Editing a nanobody against phosphopantetheine adenylyltransferase

The starting design was a 124-residue nanobody that sat against phosphopantetheine adenylyltransferase from Cutibacterium acnes, using all three CDR loops and part of its framework. All structures and binding effects here were computed by a model, not measured.

Target: MKAVFSGSFDPITLGHVDIVTRAAELIDEVVVGVAVNSAKNGIFSMDERVAFVKDAVADIPGVEVALVDGLLVDFCTEMGADAIIRGLRFGGDFDYELQMAHLNKAMSGIETILLPAGREFGTISSSMIRSAACNGGNVSEFVPGMVNTALHERFPH

Starting nanobody: QVQLQESGGGLVQAGGSLRLSCAASGRTDSIILMGWFRQAPGKEREFVAAISWIGGNTYDADSVKGRFAISRDNAKNTVYLQMNSLKPEDTAVYYCAAFAPDDGDYDYGVFPYWGQGTQVTVSS

Predicted complex (target, then binder):
């Protein structure tokens, strides 16, 4: 079984790493798909985001990293993936995730697997990390070391 | 951010044809997919057809394959659904949808925008 976990990863968080790690324990092959297009309020380049993701998942067996340009379901078809993986956080929109899962299934036949965020990561998102770091907050407990260093370089205090 | 206006619905006899239109306005430069869904009374909304904004790939539900064709006019930010060989089972409210990257509500993914719907009725 091959599955794709996609996102902008601007930046990747320990919540994302938790989801990938748990997915790799259940699924033979996991592709972490880094979206070419970042969020409008993103802070890291595509090359930076890819480097962070590769570093963060380097030691997880059965995980590879790739770029996603265009529709996720077209990427999944090209990769021969059977499923999409999505994480669910506290305050996340389950109705949105269900709607997208149904659309992706209808368009491509590809199923979506929803994994609840670990309790320690239930409220963490990339946007919250960007905001906290920008305002001098300490985010070291919520991001990989390479990401933490890059955030300090971007927002010196 | 994206507003959608459907038109072209109506009453038609079985075996007939209709063409639906959906015009997009607002922040249309971020749209990556547009399409059509339908909902018959007492049933859940189901996918009908979609077209990718870049590349022009089309996707059709099995129930309409060979009978319906989706197309687009980039100059007018408009998609069309040509419906041929209509059956009474095609009777539903048809909704246009546009999908664009998340604009701040979530960290990733795409966000659907919906039209108000247009009624299609196929008489036997």
């Amino acid at each position: 079984m091959k599955a794709v976990f996609s996102g902008s990863f601007d930046p990747i968080t320990l919540g994302h790493v938790d989801i990938v790690t748990r997915a790799a324990e259940l699924i033979d092959e996991v592709v972490v798909g880094v979206a070419v297009n970042s969020a409008k309020n993103g802070i890291f380049s595509m090359d930076e985001r890819v480097a962070f993701v590769k570093d963060a998942v380097a030691d997880i067996p059965g995980v590879e990293v790739a770029l996603v340009d265009g529709l996720l379901v077209d990427f999944c078809t090209e990769m021969g993936a059977d499923a999409i993986i999505r994480g669910l956080r506290f305050g996340g929109d389950f109705d949105y995730e269900l709607q997208m899962a149904h659309l992706n299934k209808a368009m491509s036949g590809i199923e979506t697997i929803l994994l609840p965020a670990g309790r320690e990561f239930g409220t963490i998102s990339s946007s919250m990390i960007r905001s906290a770091a920008c305002n001098g907050g300490n985010v070291s407990e919520f991001v990989p070391g390479m990401v933490n260093t890059a955030l300090h370089e971007r927002f010196p205090h | 951010q994206v507003q959608l206006q459907e038109s072209g619905g109506g009453l038609v006899q079985a075996g007939g044809s209709l063409r639906l239109s959906c015009a997009a306005s607002g922040r249309t430069d971020s749209i990556i997919l547009m399409g059509w869904f339908r909902q018959a009374p007492g049933k859940e909304r189901e996918f009908v057809a979609a077209i990718s904004w870049i590349g022009g790939n089309t996707y059709d539900a099995d129930s309409v394959k060979g009978r319906f064709a989706i197309s687009r006019d980039n100059a007018k930010n408009t998609v069309y659904l040509q419906m041929n060989s209509l059956k009474p089972e095609d009777t539903a409210v048809y909704y246009c949808a546009a999908f664009a990257p998340d604009d701040g509500d979530y960290d990733y993914g795409v966000f659907p925008y919906w039209g108000q719907g247009t009624q299609v009725t196929v008489s036997s």

Numbering runs sequentially along each chain, without an antibody scheme. The binder's I32, L33, F47, Y59 and F99 shared a hydrophobic patch formed by the target's L71, M100, L103, A106 and M107, while CDR3 also reached the target's R86, R89, D93 and Y96. Each variant was built on the current lead, initially this design, and compared with it.

The first variant changed Y to F at position 59, F to K at 99 and F to I at 111. Y59 had rested on the target's L71 and M107 and hydrogen-bonded to its D74, F99 had covered its M100 and L103, and F111 had grazed its Y96. Predicted affinity fell sharply, and the model could not place the binder reliably. Losing a hydroxyl and putting charge against a greasy surface are both plausible causes.

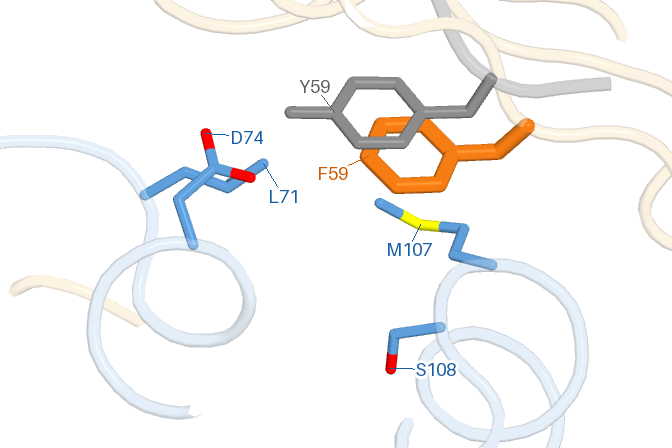
Y to F at binder position 59 near the target's L71, D74 and M107, with the old side chain gray, the new one orange and target residues blue. The close-ups each come from a single predicted structure, whose polar contacts are dashed; the text counts only contacts that most of the models share.

Next came P to Y at position 101, where the proline had no consistent contact with the target. This variant was far less likely to bind, by the model, and its placement was uncertain. The contacts offer no explanation.

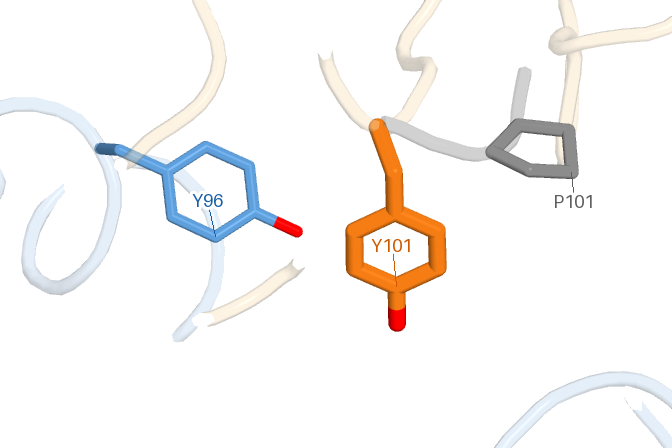
P to Y at binder position 101, with the target's Y96.

Another variant combined P to Y at 101 with N to K at 57 and Y to S at 108. N57 had brushed the target's D74, and Y108 had lain against its R86. Predicted affinity increased, making this the current lead. K57 formed a salt bridge with the target's D74, Y101 leaned on its N37, and S108 hydrogen-bonded to its Y96. The charge pair may have helped, or the smaller serine may have let CDR3 settle differently. No edit can take sole credit, but the effect of Y101 evidently depended on its company.

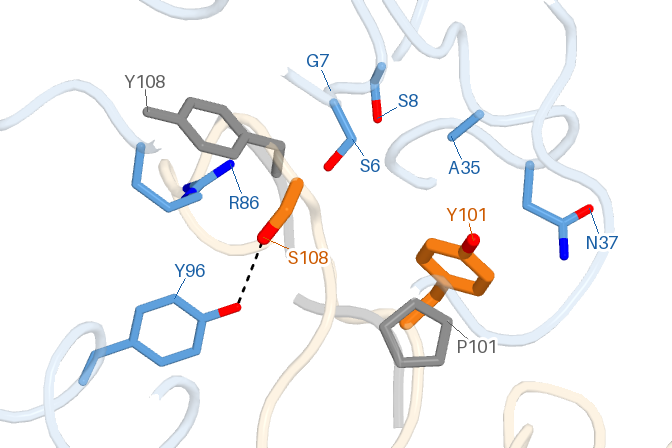
Y to S at binder position 108 and P to Y at 101, with the target's N37, R86 and Y96.

Y to L at position 59, S to H at 108 and P to E at 112 followed. Y59 had contacted the target's L71, M107 and D74, S108 had bonded to its Y96, and P112 had sat against its Y96 and Q99. The model expected a much weaker binder and found no dependable arrangement. Leucine cannot hydrogen-bond through its side chain, histidine may crowd the serine's spot, and glutamate lacks proline's rigid ring, so any of them could have contributed.

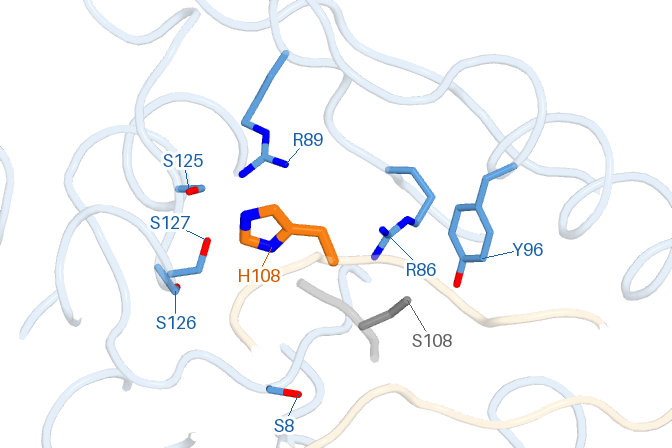
S to H at binder position 108, laid onto the earlier design's pose, with the target's S8, R86, R89 and Y96.

The next edits were L to Q at position 33, F to K at 99 and Y to D at 106. L33 had touched the target's L71 and M107, F99 its M100 and L103, and Y106 its Y96 and D93, hydrogen-bonding to the latter. Predicted affinity decreased. The binder docked differently, with Q33 on the target's N37, D106 against its F5 and making a backbone hydrogen bond with its R86, and K99 without a lasting partner. Giving up so much nonpolar surface probably undermined the earlier fit.

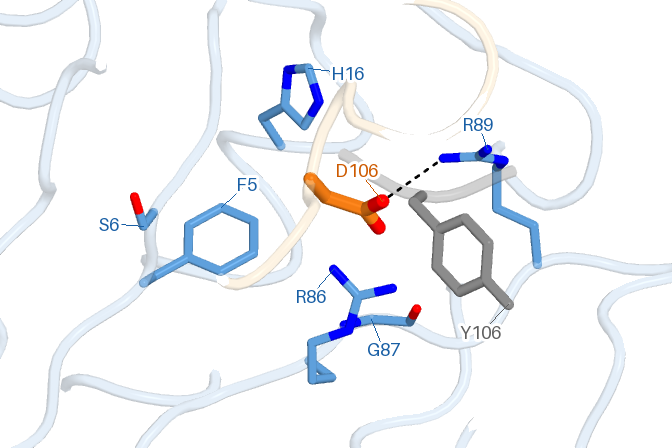
Y to D at binder position 106, with the old binder laid onto the new pose, near the target's F5, H16 and R86.

A single edit, I to L at position 32, altered a side chain resting on the target's L71. Predicted affinity was essentially unchanged, and the current lead stayed. Leucine only skimmed that residue, suggesting that close packing here mattered little.

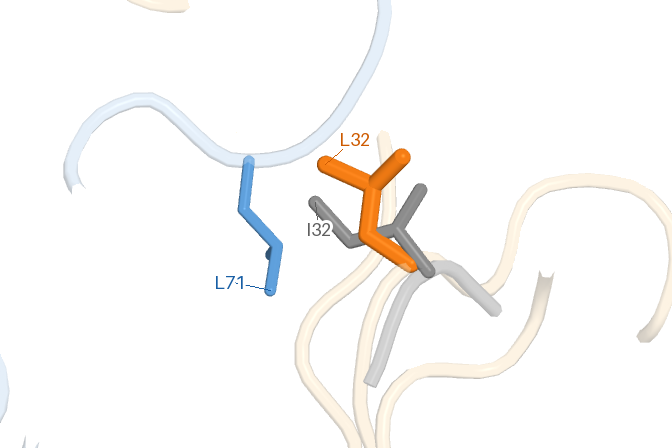
I to L at binder position 32, beside the target's L71.

F to M at position 111 replaced a ring that had only grazed the target's Y96. This was expected to be a stronger binder and became the current lead. Methionine had no regular target contact, but the binder's D103 gained a hydrogen bond to the target's N41. The benefit was probably indirect, perhaps from a flexible side chain letting CDR3 adjust.

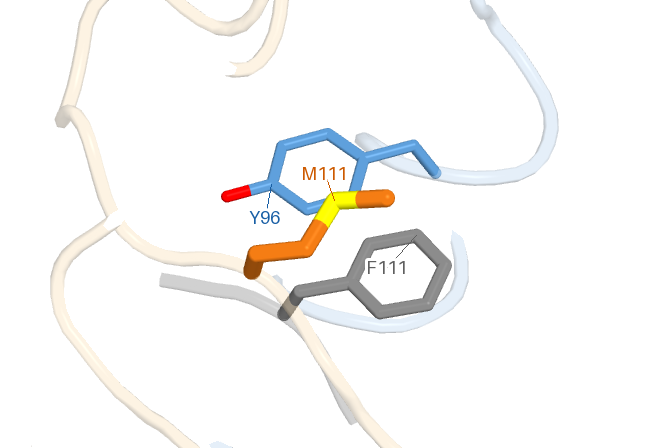
F to M at binder position 111, with the target's Y96.

Then came F to D at position 99, D to S at 103 and S to D at 108. F99 had covered the target's M100 and L103, D103 had bonded to its N41, and S108 had hydrogen-bonded to its S8 and Y96. Predicted affinity dropped steeply, with no trustworthy docking. A carboxylate is costly to bury against methionine and leucine, though the other edits may also have disrupted the loop's hydrogen bonds.

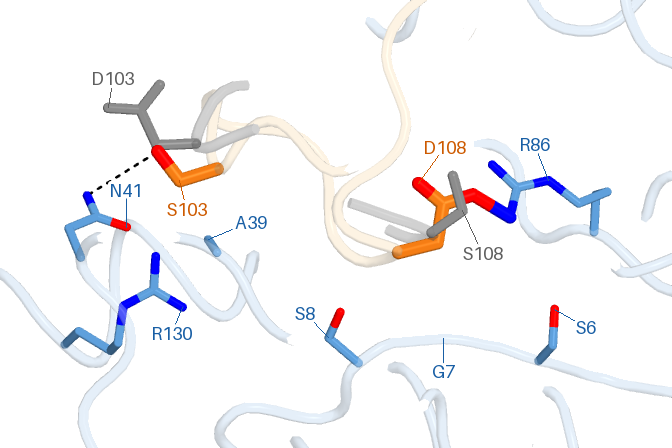
S to D at binder position 108 and D to S at 103, with the target's S8, N41 and R86.

P to L at position 112 exchanged the proline lying against the target's Y96. By the model, binding became much less likely, and the binder's position was unresolved. Proline restricts the backbone, so it may have held the end of CDR3 in shape.

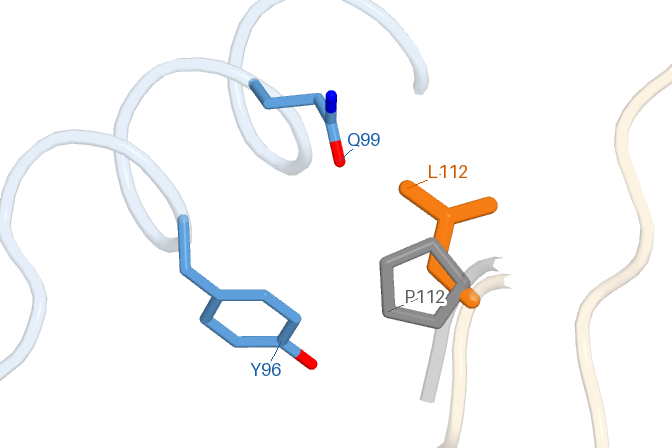
P to L at binder position 112, laid onto the earlier design's pose, with the target's Y96 and Q99.

P to L at 112 was also combined with I to S at 54 and D to S at 105. Besides the proline's contact with the target's Y96, I54 had brushed its D69 and G70, and D105 had bonded to its S127 and, through the backbone, R89. The result was a weaker predicted binder. S54 had no persistent contact, S105 kept only the backbone bond, and L112 lay on the target's M100. Losing the proline may have been enough to explain the decline.

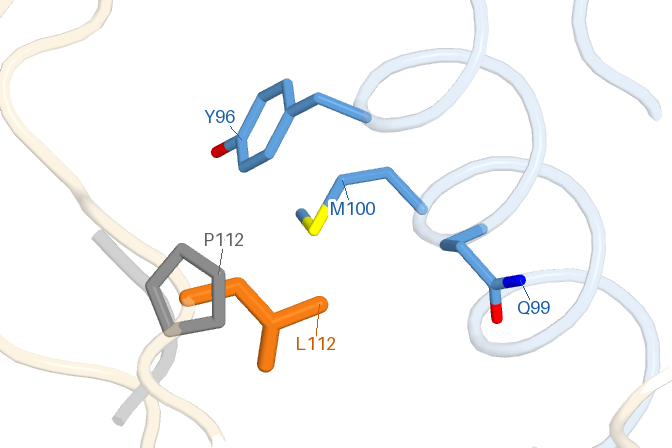
P to L at binder position 112, with the target's Y96, Q99 and M100.

In CDR2, S to N at position 52 changed a small residue touching the target's L71. Predicted affinity rose, and this became the current lead. Asparagine kept that contact and added a hydrogen bond to the target's D74, while the binder's D103 picked up contact with the target's K40. The longer amide probably reached a carboxylate that serine could not.

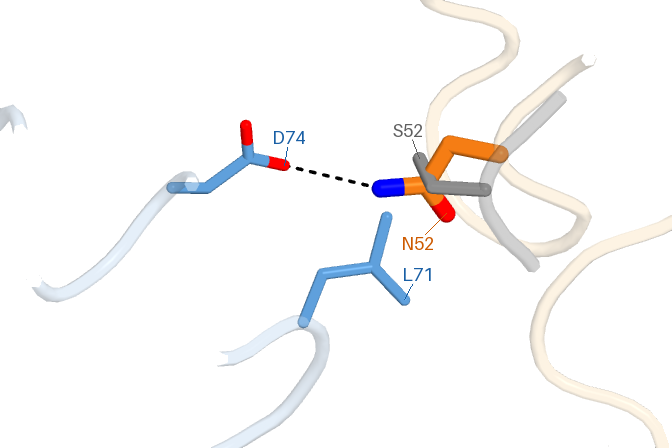
S to N at binder position 52, with the target's L71 and D74.

The next variant made I to L at position 32, G to T at 55 and F to Y at 99. I32 had rested on the target's L71 and F99 on its M100 and L103, while G55 had no regular partner. The model rated it more likely to bind, so it took over as the current lead. L32 now lay on the target's G70, T55 still lacked a partner, and Y99 preserved the ring's contacts. These small changes do not explain the gain or identify its source.

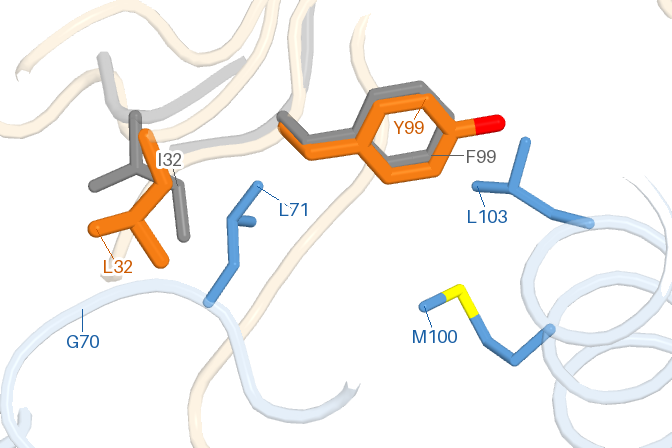
F to Y at binder position 99 and I to L at 32, with the target's G70, L71, M100 and L103.

On this background, P to L at position 112 again replaced the proline against the target's Y96. Predicted affinity went down. Leucine reached the target's M100 and L103, but the binder's Y99 lost the target's L103, and its S108 lost the bond to the target's Y96. The new hydrophobic contacts seem to have come at the expense of the loop's fit.

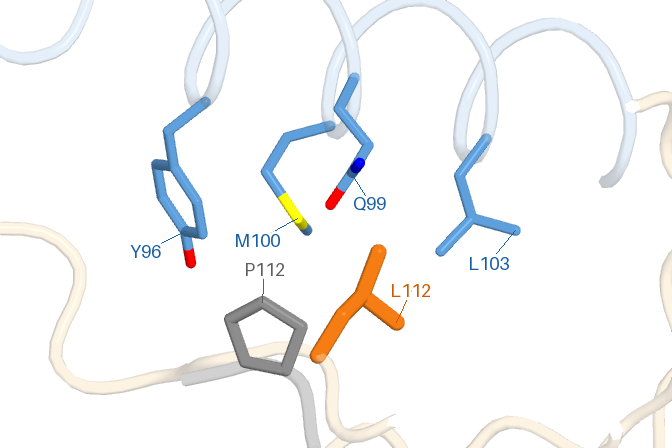
P to L at binder position 112, with the target's Y96, M100 and L103.

Y to K at position 99 swapped out the ring covering the target's M100 and L103. A weaker binder was expected. Lysine found no stable contact and the binder shifted, losing the bonds from its D103 to the target's N41 and from its D105 to the target's R89. This isolated edit supports the idea that the patch favors a ring over a charge.

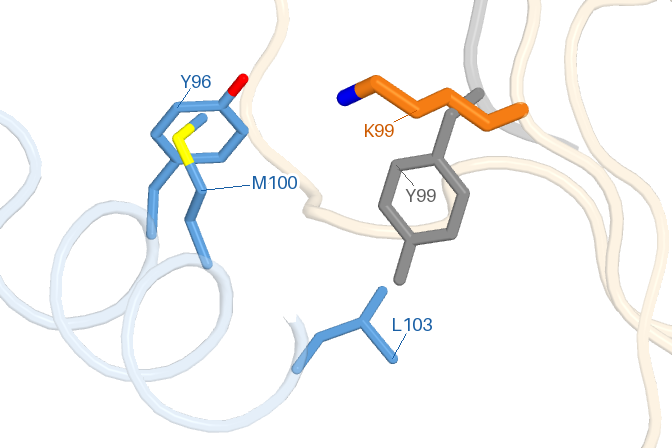
Y to K at binder position 99, with the target's Y96, M100 and L103.

Y to T at position 106, M to L at 111 and P to L at 112 came together. Y106 had lain on the target's D93 and Y96, P112 had also touched that tyrosine, and M111 had no consistent contact. Binding was less likely, by the model. T106 lost touch with the target, L111 met its Y96, and L112 reached its M100 and L103. The binder's Y59 also slipped off the target's L71. The leucines apparently could not compensate for the missing tyrosine and proline.

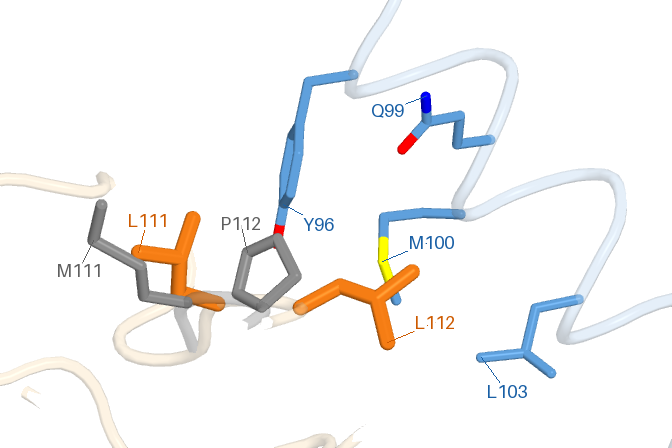
P to L at binder position 112 and M to L at 111, with the target's Y96, M100 and L103.

D to E at position 105 lengthened the residue bonded to the target's S127 and, through the backbone, R89. Predicted affinity stayed about level, and the edit was not kept. Glutamate held neither contact, and the binder's D107 lost its backbone bond to the target's S8. Those bonds may have contributed little overall.

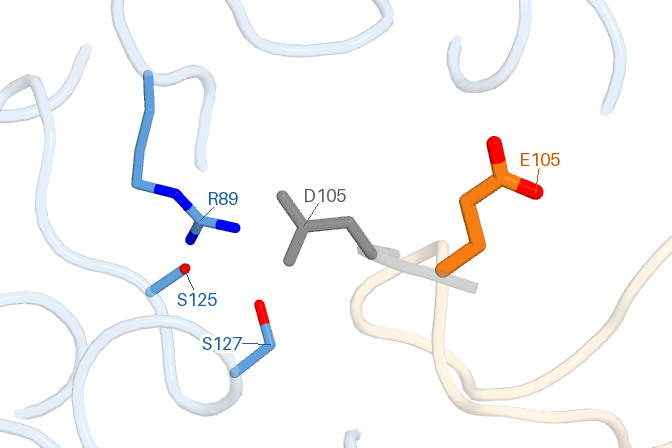
D to E at binder position 105, with the target's R89, S125 and S127.

The best design carried L32, N52, T55, K57, Y99, Y101, S108 and M111 as its changes. Its predicted affinity was far above the starting design's, and its interface was modelled with confidence.

Final nanobody: QVQLQESGGGLVQAGGSLRLSCAASGRTDSILLMGWFRQAPGKEREFVAAINWITGKTYDADSVKGRFAISRDNAKNTVYLQMNSLKPEDTAVYYCAAYAYDDGDYDSGVMPYWGQGTQVTVSS

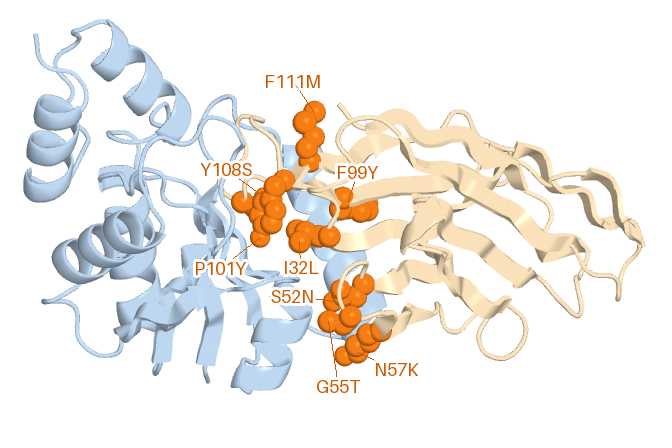
The whole final complex, with the target pale blue, the binder pale orange and side chains that differ from the start as orange spheres.

For this target, the predictions favor covering L71, M100, L103, A106 and M107 with hydrophobic side chains, supplied by the binder's L33, F47, Y59 and an aromatic ring at 99. Beside that patch, they favor hydrogen-bond donors and a positive charge around the target's D74, from the binder's N52, Y59 and K57. Around the target's Y96, the preferred CDR3 had tyrosine at 106, a small serine at 108 and proline at 112, with flexible methionine at 111 probably helping indirectly. The binder's D103 and D107 suited the target's polar N41, H16 and R89, while position 105 accepted either acid. The predictions argue against charge at binder position 99 and against replacing P112, even with a leucine that makes new contacts. Removing the binder's Y59 or Y106 also looked unfavorable, though each was tried only alongside other edits.